# Side-chain swaps in a minibinder against a Gfo/Idh/MocA family protein

The target is a Gfo/Idh/MocA family protein from Brevibacillus.

Target sequence: MEFANAPRFAPEYEQAHEQIKKGAIGKAGVIRLRRGAPASSRNGEKCIFQALGMREFDWLRWTFGEVERVMAREVKYTNESGQIVHYALVMLRMAGGAIAHVELSWAEGTEHASFELTGDQGMITHDSRESTPIRWSRGEQFLSPTFPEMDQMQRQREHFVRCVQKQEVPCLPSRDLLAALDIASAARESVRTGQPVTLMQGGDEG

Starting binder: MKILYKSEIKDKELLEAIFEKLKEADFSKDFIEIEFKGVLGTFEIFYIDEEDGKKIVSGFLKEDNNIYSLKIIL

Every structure and every effect on binding described here is computed rather than measured.

## Glutamate in place of Lys6

The first mutant reverses the charge of binder Lys6, a first-strand residue with no lasting target contact. Modelled with the target, it is seemingly a far weaker binder than the starting design, which remains the incumbent, or best design so far. No reliable bound arrangement emerges to explain the loss.

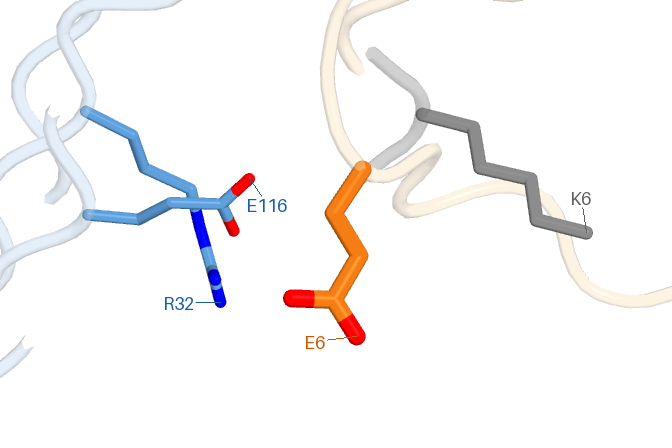
Glutamate (orange) in place of Lys6 (gray), overlaid on the earlier design's pose, with target Arg32 and Glu116 in blue. Each close-up shows one of several predicted models, with close polar atoms joined by dashes; some don't hold up in repeat predictions, and the text doesn't count them.

## Alanine in place of Glu8, lysine in place of Glu44

Binder Glu8 forms a salt bridge with target Arg34, close to the like-charged target Glu103, while binder Glu44 pairs with target Arg73. Of incumbent and mutant, the better predicted binder is the incumbent, by far. The mutant cannot be placed with confidence. Removing two salt bridges is a plausible cause, though the swaps cannot be judged separately.

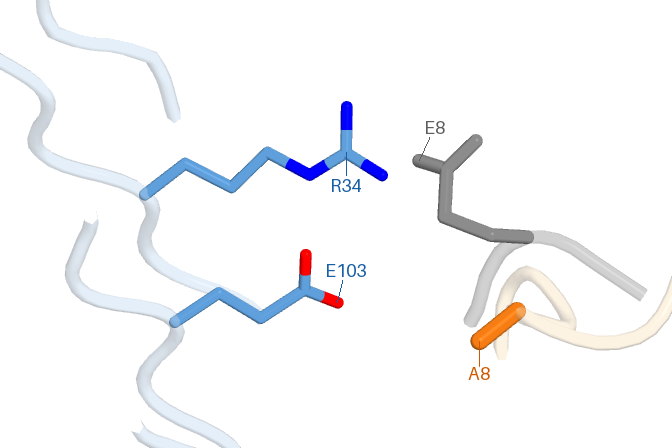
Alanine in place of Glu8, overlaid on the earlier pose, with target Arg34 and Glu103.

## Glutamate in place of Lys62

Lys62, on the binder's fourth strand, has no regular partner on the target. By the calculation, glutamate here appears to compromise binding severely. The complex is too uncertain for contacts to supply a reason.

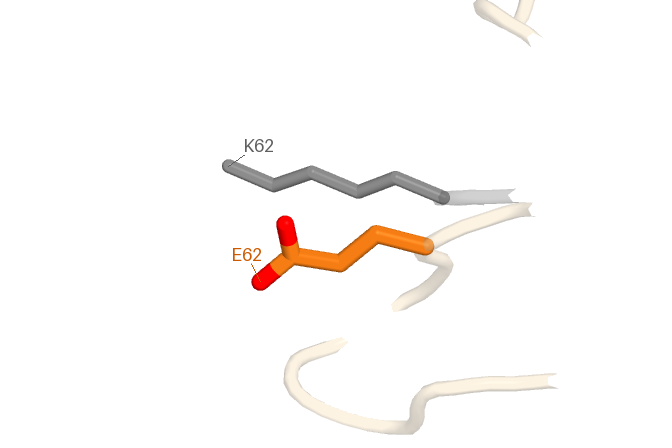
Glutamate in place of Lys62, overlaid on the earlier pose, with no target residue near enough to draw.

## Aspartate in place of Tyr47

Tyr47, on the binder's third strand, lies against target Arg93 and hydrogen-bonds to it. Introducing aspartate is predicted to raise binding, and this mutant becomes the incumbent. Asp47 forms a salt bridge with Arg93 and rests against target Ile99, while binder Phe46 gains a backbone hydrogen bond with target Arg69. A compact carboxylate probably suits this arginine-rich patch better than a neutral ring does.

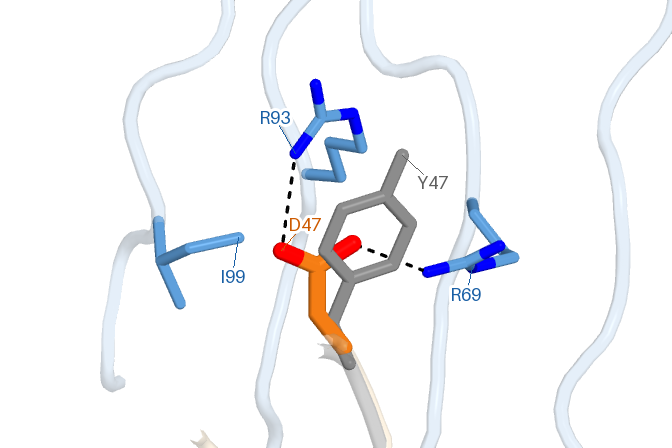
Aspartate in place of Tyr47, with target Arg69, Arg93 and Ile99.

## Glutamate in place of Lys12

With Asp47 carried forward, this swap alters Lys12, which sits in the binder's first helix without a persistent target contact. The modelled mutant is seemingly a weaker binder. Glu12 finds no partner either, so the contacts leave the decline unexplained.

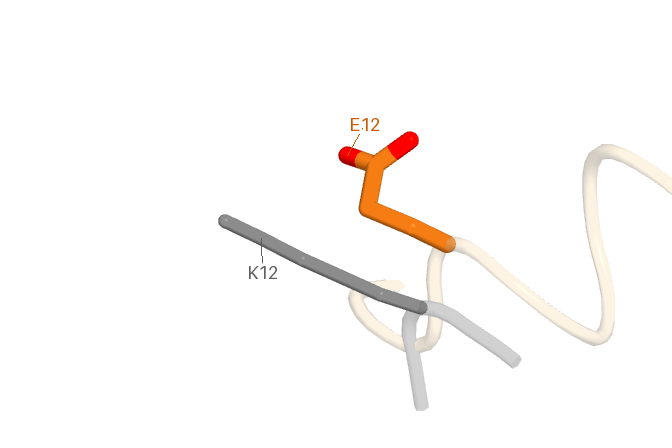
Glutamate in place of Lys12, with no target residue near enough to draw.

## Glutamate in place of Lys62, alongside Asp47

Binder Lys62, still without a stable target contact, is swapped again, now in the design bearing Asp47. Of the two designs, the incumbent is predicted to bind far better. The mutant again lacks a dependable pose, so Asp47 does not seem to offset this swap.

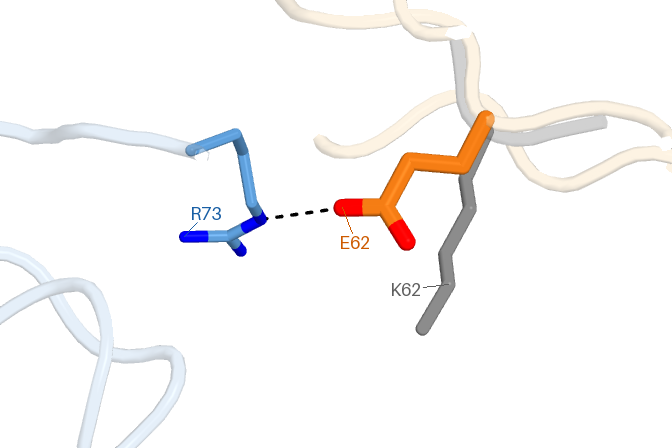
Glutamate in place of Lys62, with target Arg73.

## Lysine in place of Asn66

Asn66, on the binder's fifth strand, only grazes target Tyr87. In the model, lysine here appears to compromise binding. It keeps the same marginal contact, adding length and charge without gaining a partner, but nothing at the interface clearly accounts for the loss.

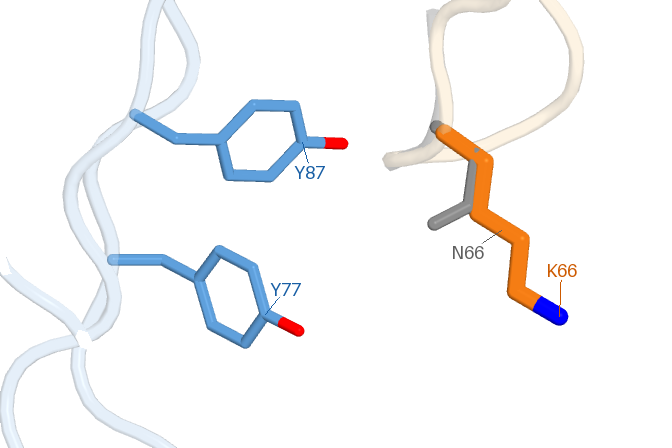
Lysine in place of Asn66, with target Tyr77 and Tyr87.

## Glutamates in place of Lys6 and Lys62

Neither binder lysine engages the target consistently. Introducing both glutamates is expected to lower binding. Glu6 stays unpaired, but Glu62 lies against target Arg73 and forms a salt bridge with it. That arginine already pairs with binder Glu44, so a second acid may add little. Why the loss is milder than with Glu62 alone is unclear.

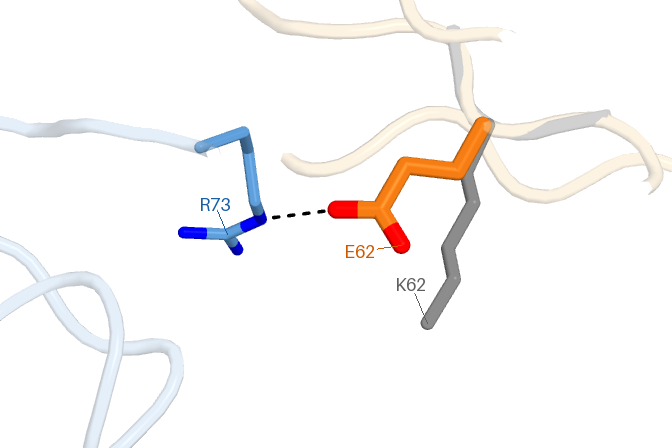
Glutamate in place of Lys62 in the double mutant, with target Arg73.

## Glutamate in place of Lys62, valine in place of Ile72

Like Lys62, Ile72 on the binder's fifth strand makes no sustained target contact. Between incumbent and mutant, the prediction strongly favors the incumbent. No trustworthy complex emerges, as with Glu62 alone, so the effect of the smaller valine cannot be read.

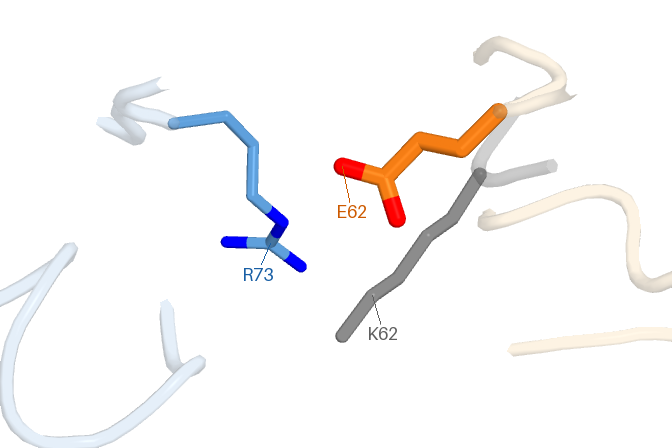
Glutamate in place of Lys62 in the mutant also bearing Val72, with target Arg73.

## Methionine in place of Leu70

Leu70, on the binder's fifth strand, brushes target Met91 and His101. Modelled in the complex, the methionine mutant is seemingly a weaker binder. The same faint contacts persist and do not explain the result. Leucine's branched shape may support the strand better than a flexible methionine does.

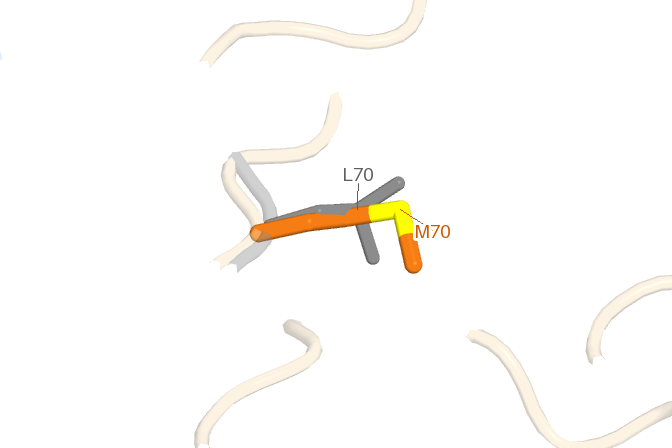
Methionine in place of Leu70, with no target residue near enough to draw.

## Arginine in place of Phe60

Phe60, on the binder's fourth strand, nestles against target Met71, Ala72, Arg73, Leu89 and Met91. By the calculation, arginine here appears to compromise binding greatly. The mutant has no well-defined position on the target. The swap probably costs the ring's packing while bringing positive charge to a largely nonpolar patch beside Arg73.

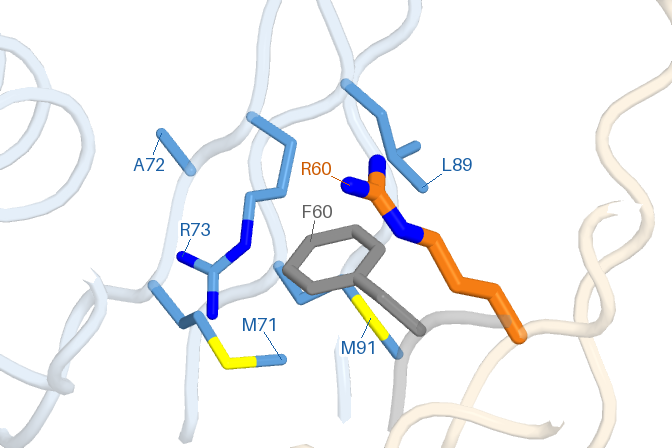
Arginine in place of Phe60, with target Met71, Ala72, Arg73, Leu89 and Met91.

## Arginine in place of Glu44, aspartate in place of Asn65

Binder Glu44, on the third strand, pairs with target Arg73, and Asn65, in a binder loop, leans on target Tyr77. Introducing both swaps is predicted to lower binding sharply, and leaves the pose unresolved. As with Lys44 earlier, repulsion from Arg73 is plausible, but neither mutant isolates position 44.

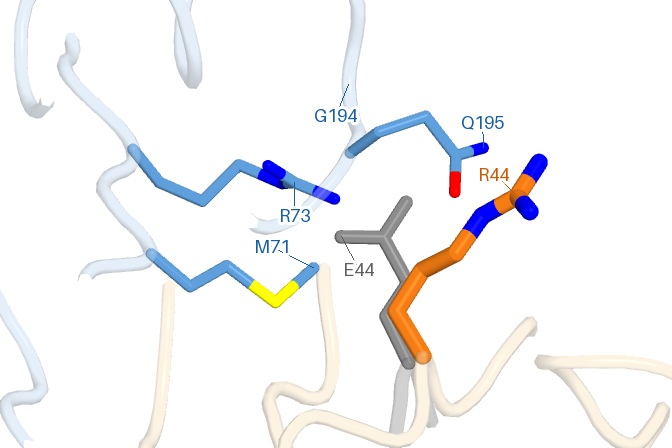
Arginine in place of Glu44, with target Met71, Arg73, Gly194 and Gln195.

## Lysine in place of Glu51

Glu51, on the binder's third strand, makes a salt bridge with target Lys27. Of incumbent and mutant, the better computed binder is the incumbent. Lys51 sits close to Lys27, so an attraction has probably become a repulsion.

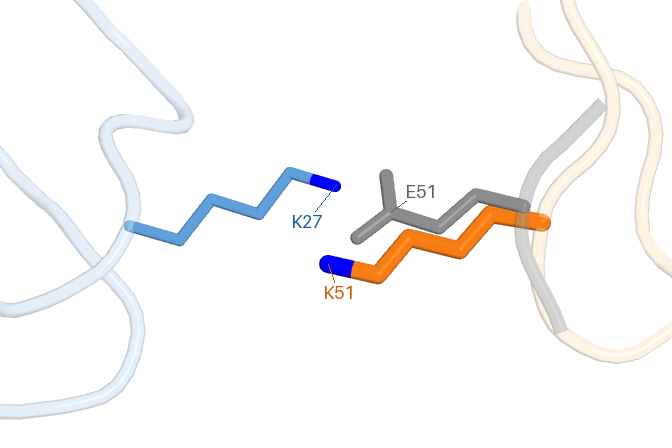
Lysine in place of Glu51, with target Lys27.

## Tyrosine in place of Asn66

This swap puts a ring where binder Asn66 skims target Tyr87. The mutant, as modelled, is seemingly a weaker binder. Tyr66 hardly reaches Tyr87 either. Since lysine also loses here with unchanged contacts, asparagine may simply suit the local backbone better.

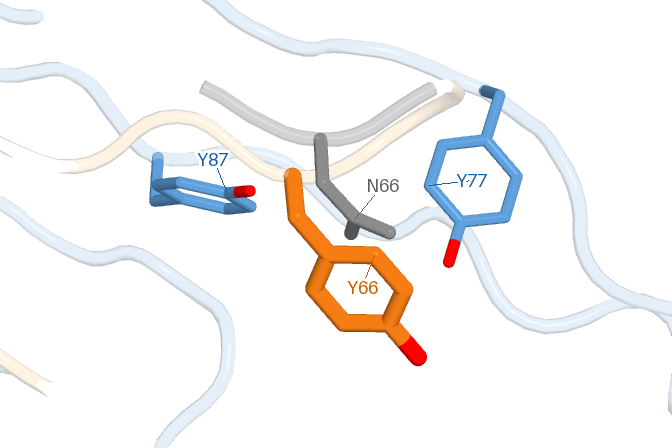
Tyrosine in place of Asn66, with target Tyr77 and Tyr87.

## Glutamate in place of Leu4, tyrosine in place of Phe60

Leu4, on the binder's first strand, lightly touches target Val30, while binder Phe60 covers the patch around target Met71, Leu89 and Met91. In the model, the pair of swaps appears to compromise binding badly, with no convincing bound arrangement. Both put polar groups near nonpolar surface, where shedding water is costly, and either could be responsible.

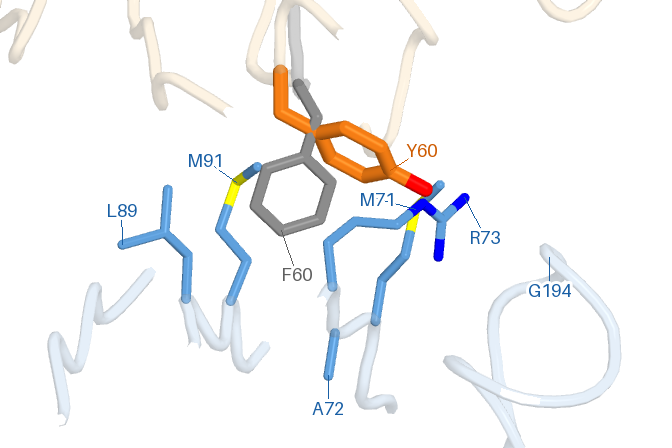
Tyrosine in place of Phe60, overlaid on the earlier pose, with target residues including Met71, Arg73, Leu89 and Met91.

## Threonine in place of Leu70

Binder Leu70 has only glancing contact with target Met91 and His101. Introducing threonine is expected to lower binding greatly. Thr70 retains those contacts, and binder Asn65 gains a backbone hydrogen bond with target Tyr87. However, binder Tyr5 loses its packing against target Arg32 and its hydrogen bond to target Glu103. Together with the methionine result, this suggests that leucine acts indirectly, holding the binding face in shape.

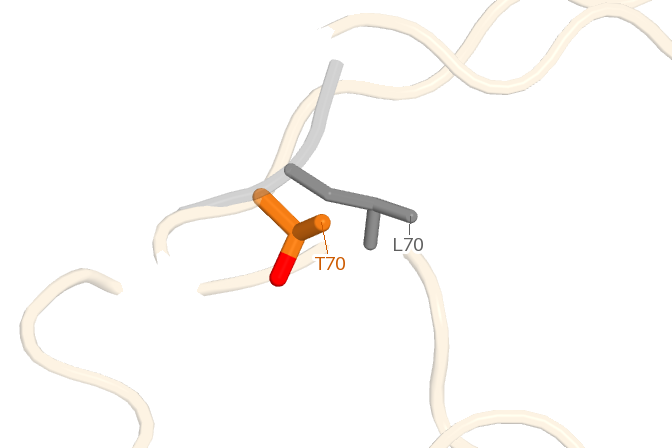
Threonine in place of Leu70, with no target residue near enough to draw.

## Lysine in place of Leu4, valine in place of Asp47

Binder Leu4 just reaches target Val30, while binder Asp47 pairs with target Arg93 and touches target Ile99. Of the two designs, the incumbent is by far the better predicted binder. The mutant's placement is uncertain. Valine cannot keep the salt bridge, a likely cost, although Lys4 may contribute too.

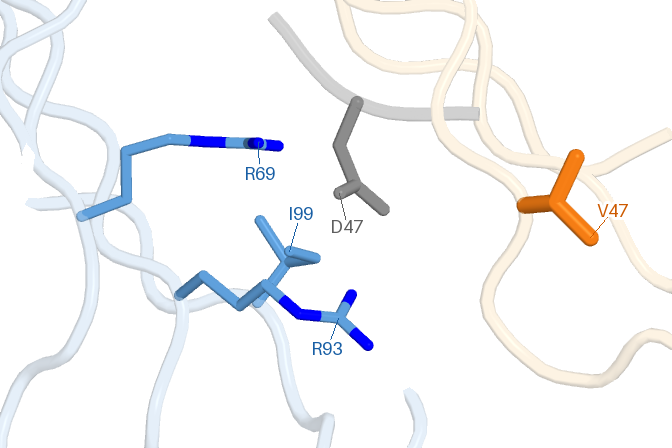
Valine in place of Asp47, overlaid on the earlier pose, with target Arg69, Arg93 and Ile99.

## Glutamate in place of Lys12, threonine in place of Lys71

Binder Lys12 has no settled target contact, and Lys71, on the binder's fifth strand, hydrogen-bonds to the backbone of target Gly29. Modelled with the target, this mutant is seemingly a far stronger binder, and it becomes the incumbent.

Thr71 fits against target Val30 and hydrogen-bonds to target His101. Binder Tyr5 gains packing against Val30 and binder Ser69 against target Met91, while binder Phe46 loses touch with target Ile99. Glu12 remains unengaged and is unfavorable alone, which points to Thr71 as the source of the gain. Its short side chain, offering both a methyl and a hydroxyl group, may let the surfaces fit more closely.

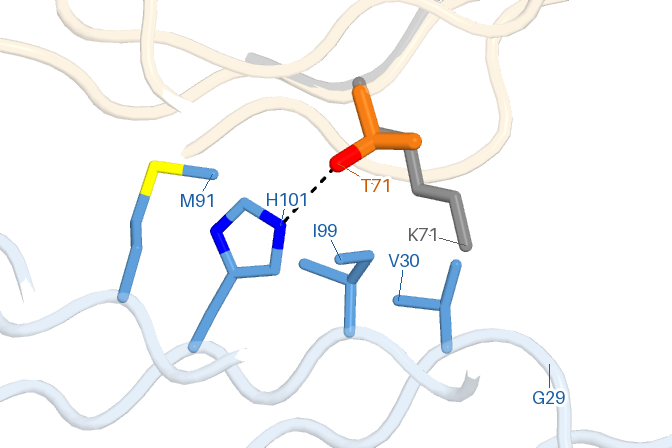
Threonine in place of Lys71, with target Gly29, Val30, Met91, Ile99 and His101.

## What the target wants from a binder

The best design overall carries Glu12, Asp47 and Thr71, and is predicted to bind far better than the start, through a confidently modelled interface.

Final binder: MKILYKSEIKDEELLEAIFEKLKEADFSKDFIEIEFKGVLGTFEIFDIDEEDGKKIVSGFLKEDNNIYSLTIIL

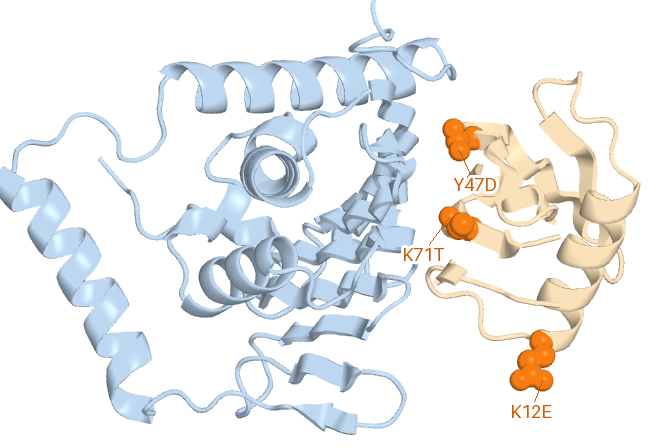
The final complex, with the target pale blue, the binder pale orange and the side chains that differ from the start as orange spheres.

The predictions favor a nonpolar center laid across the target's strands. Binder Phe46 and Phe60 both meet target Met71 and Met91, and binder Ile67 covers target Val75, Tyr87 and Leu89. Nearby, binder Tyr5 hydrogen-bonds to target Arg32 and Glu103. Of these binder residues, only Phe60 is probed by swaps. Facing target His101, small hydroxyl side chains appear to fit, as binder Ser69 and Thr71 illustrate.

Around this center, the predictions favor acids facing the target's arginines: binder Glu8 for Arg34, Glu44 for Arg73, Asp49 for Arg93, and Asp47 for both Arg69 and Arg93. Glutamate also outperforms lysine at binder position 51, although its bridge to target Lys27 is not among the final contacts.

The predictions argue against positive charge beside the target's basic residues, especially at the expense of binder Phe60. They also favor keeping binder Lys6, Lys62, Asn66 and Leu70, since a residue with little or no target contact can still be costly to change.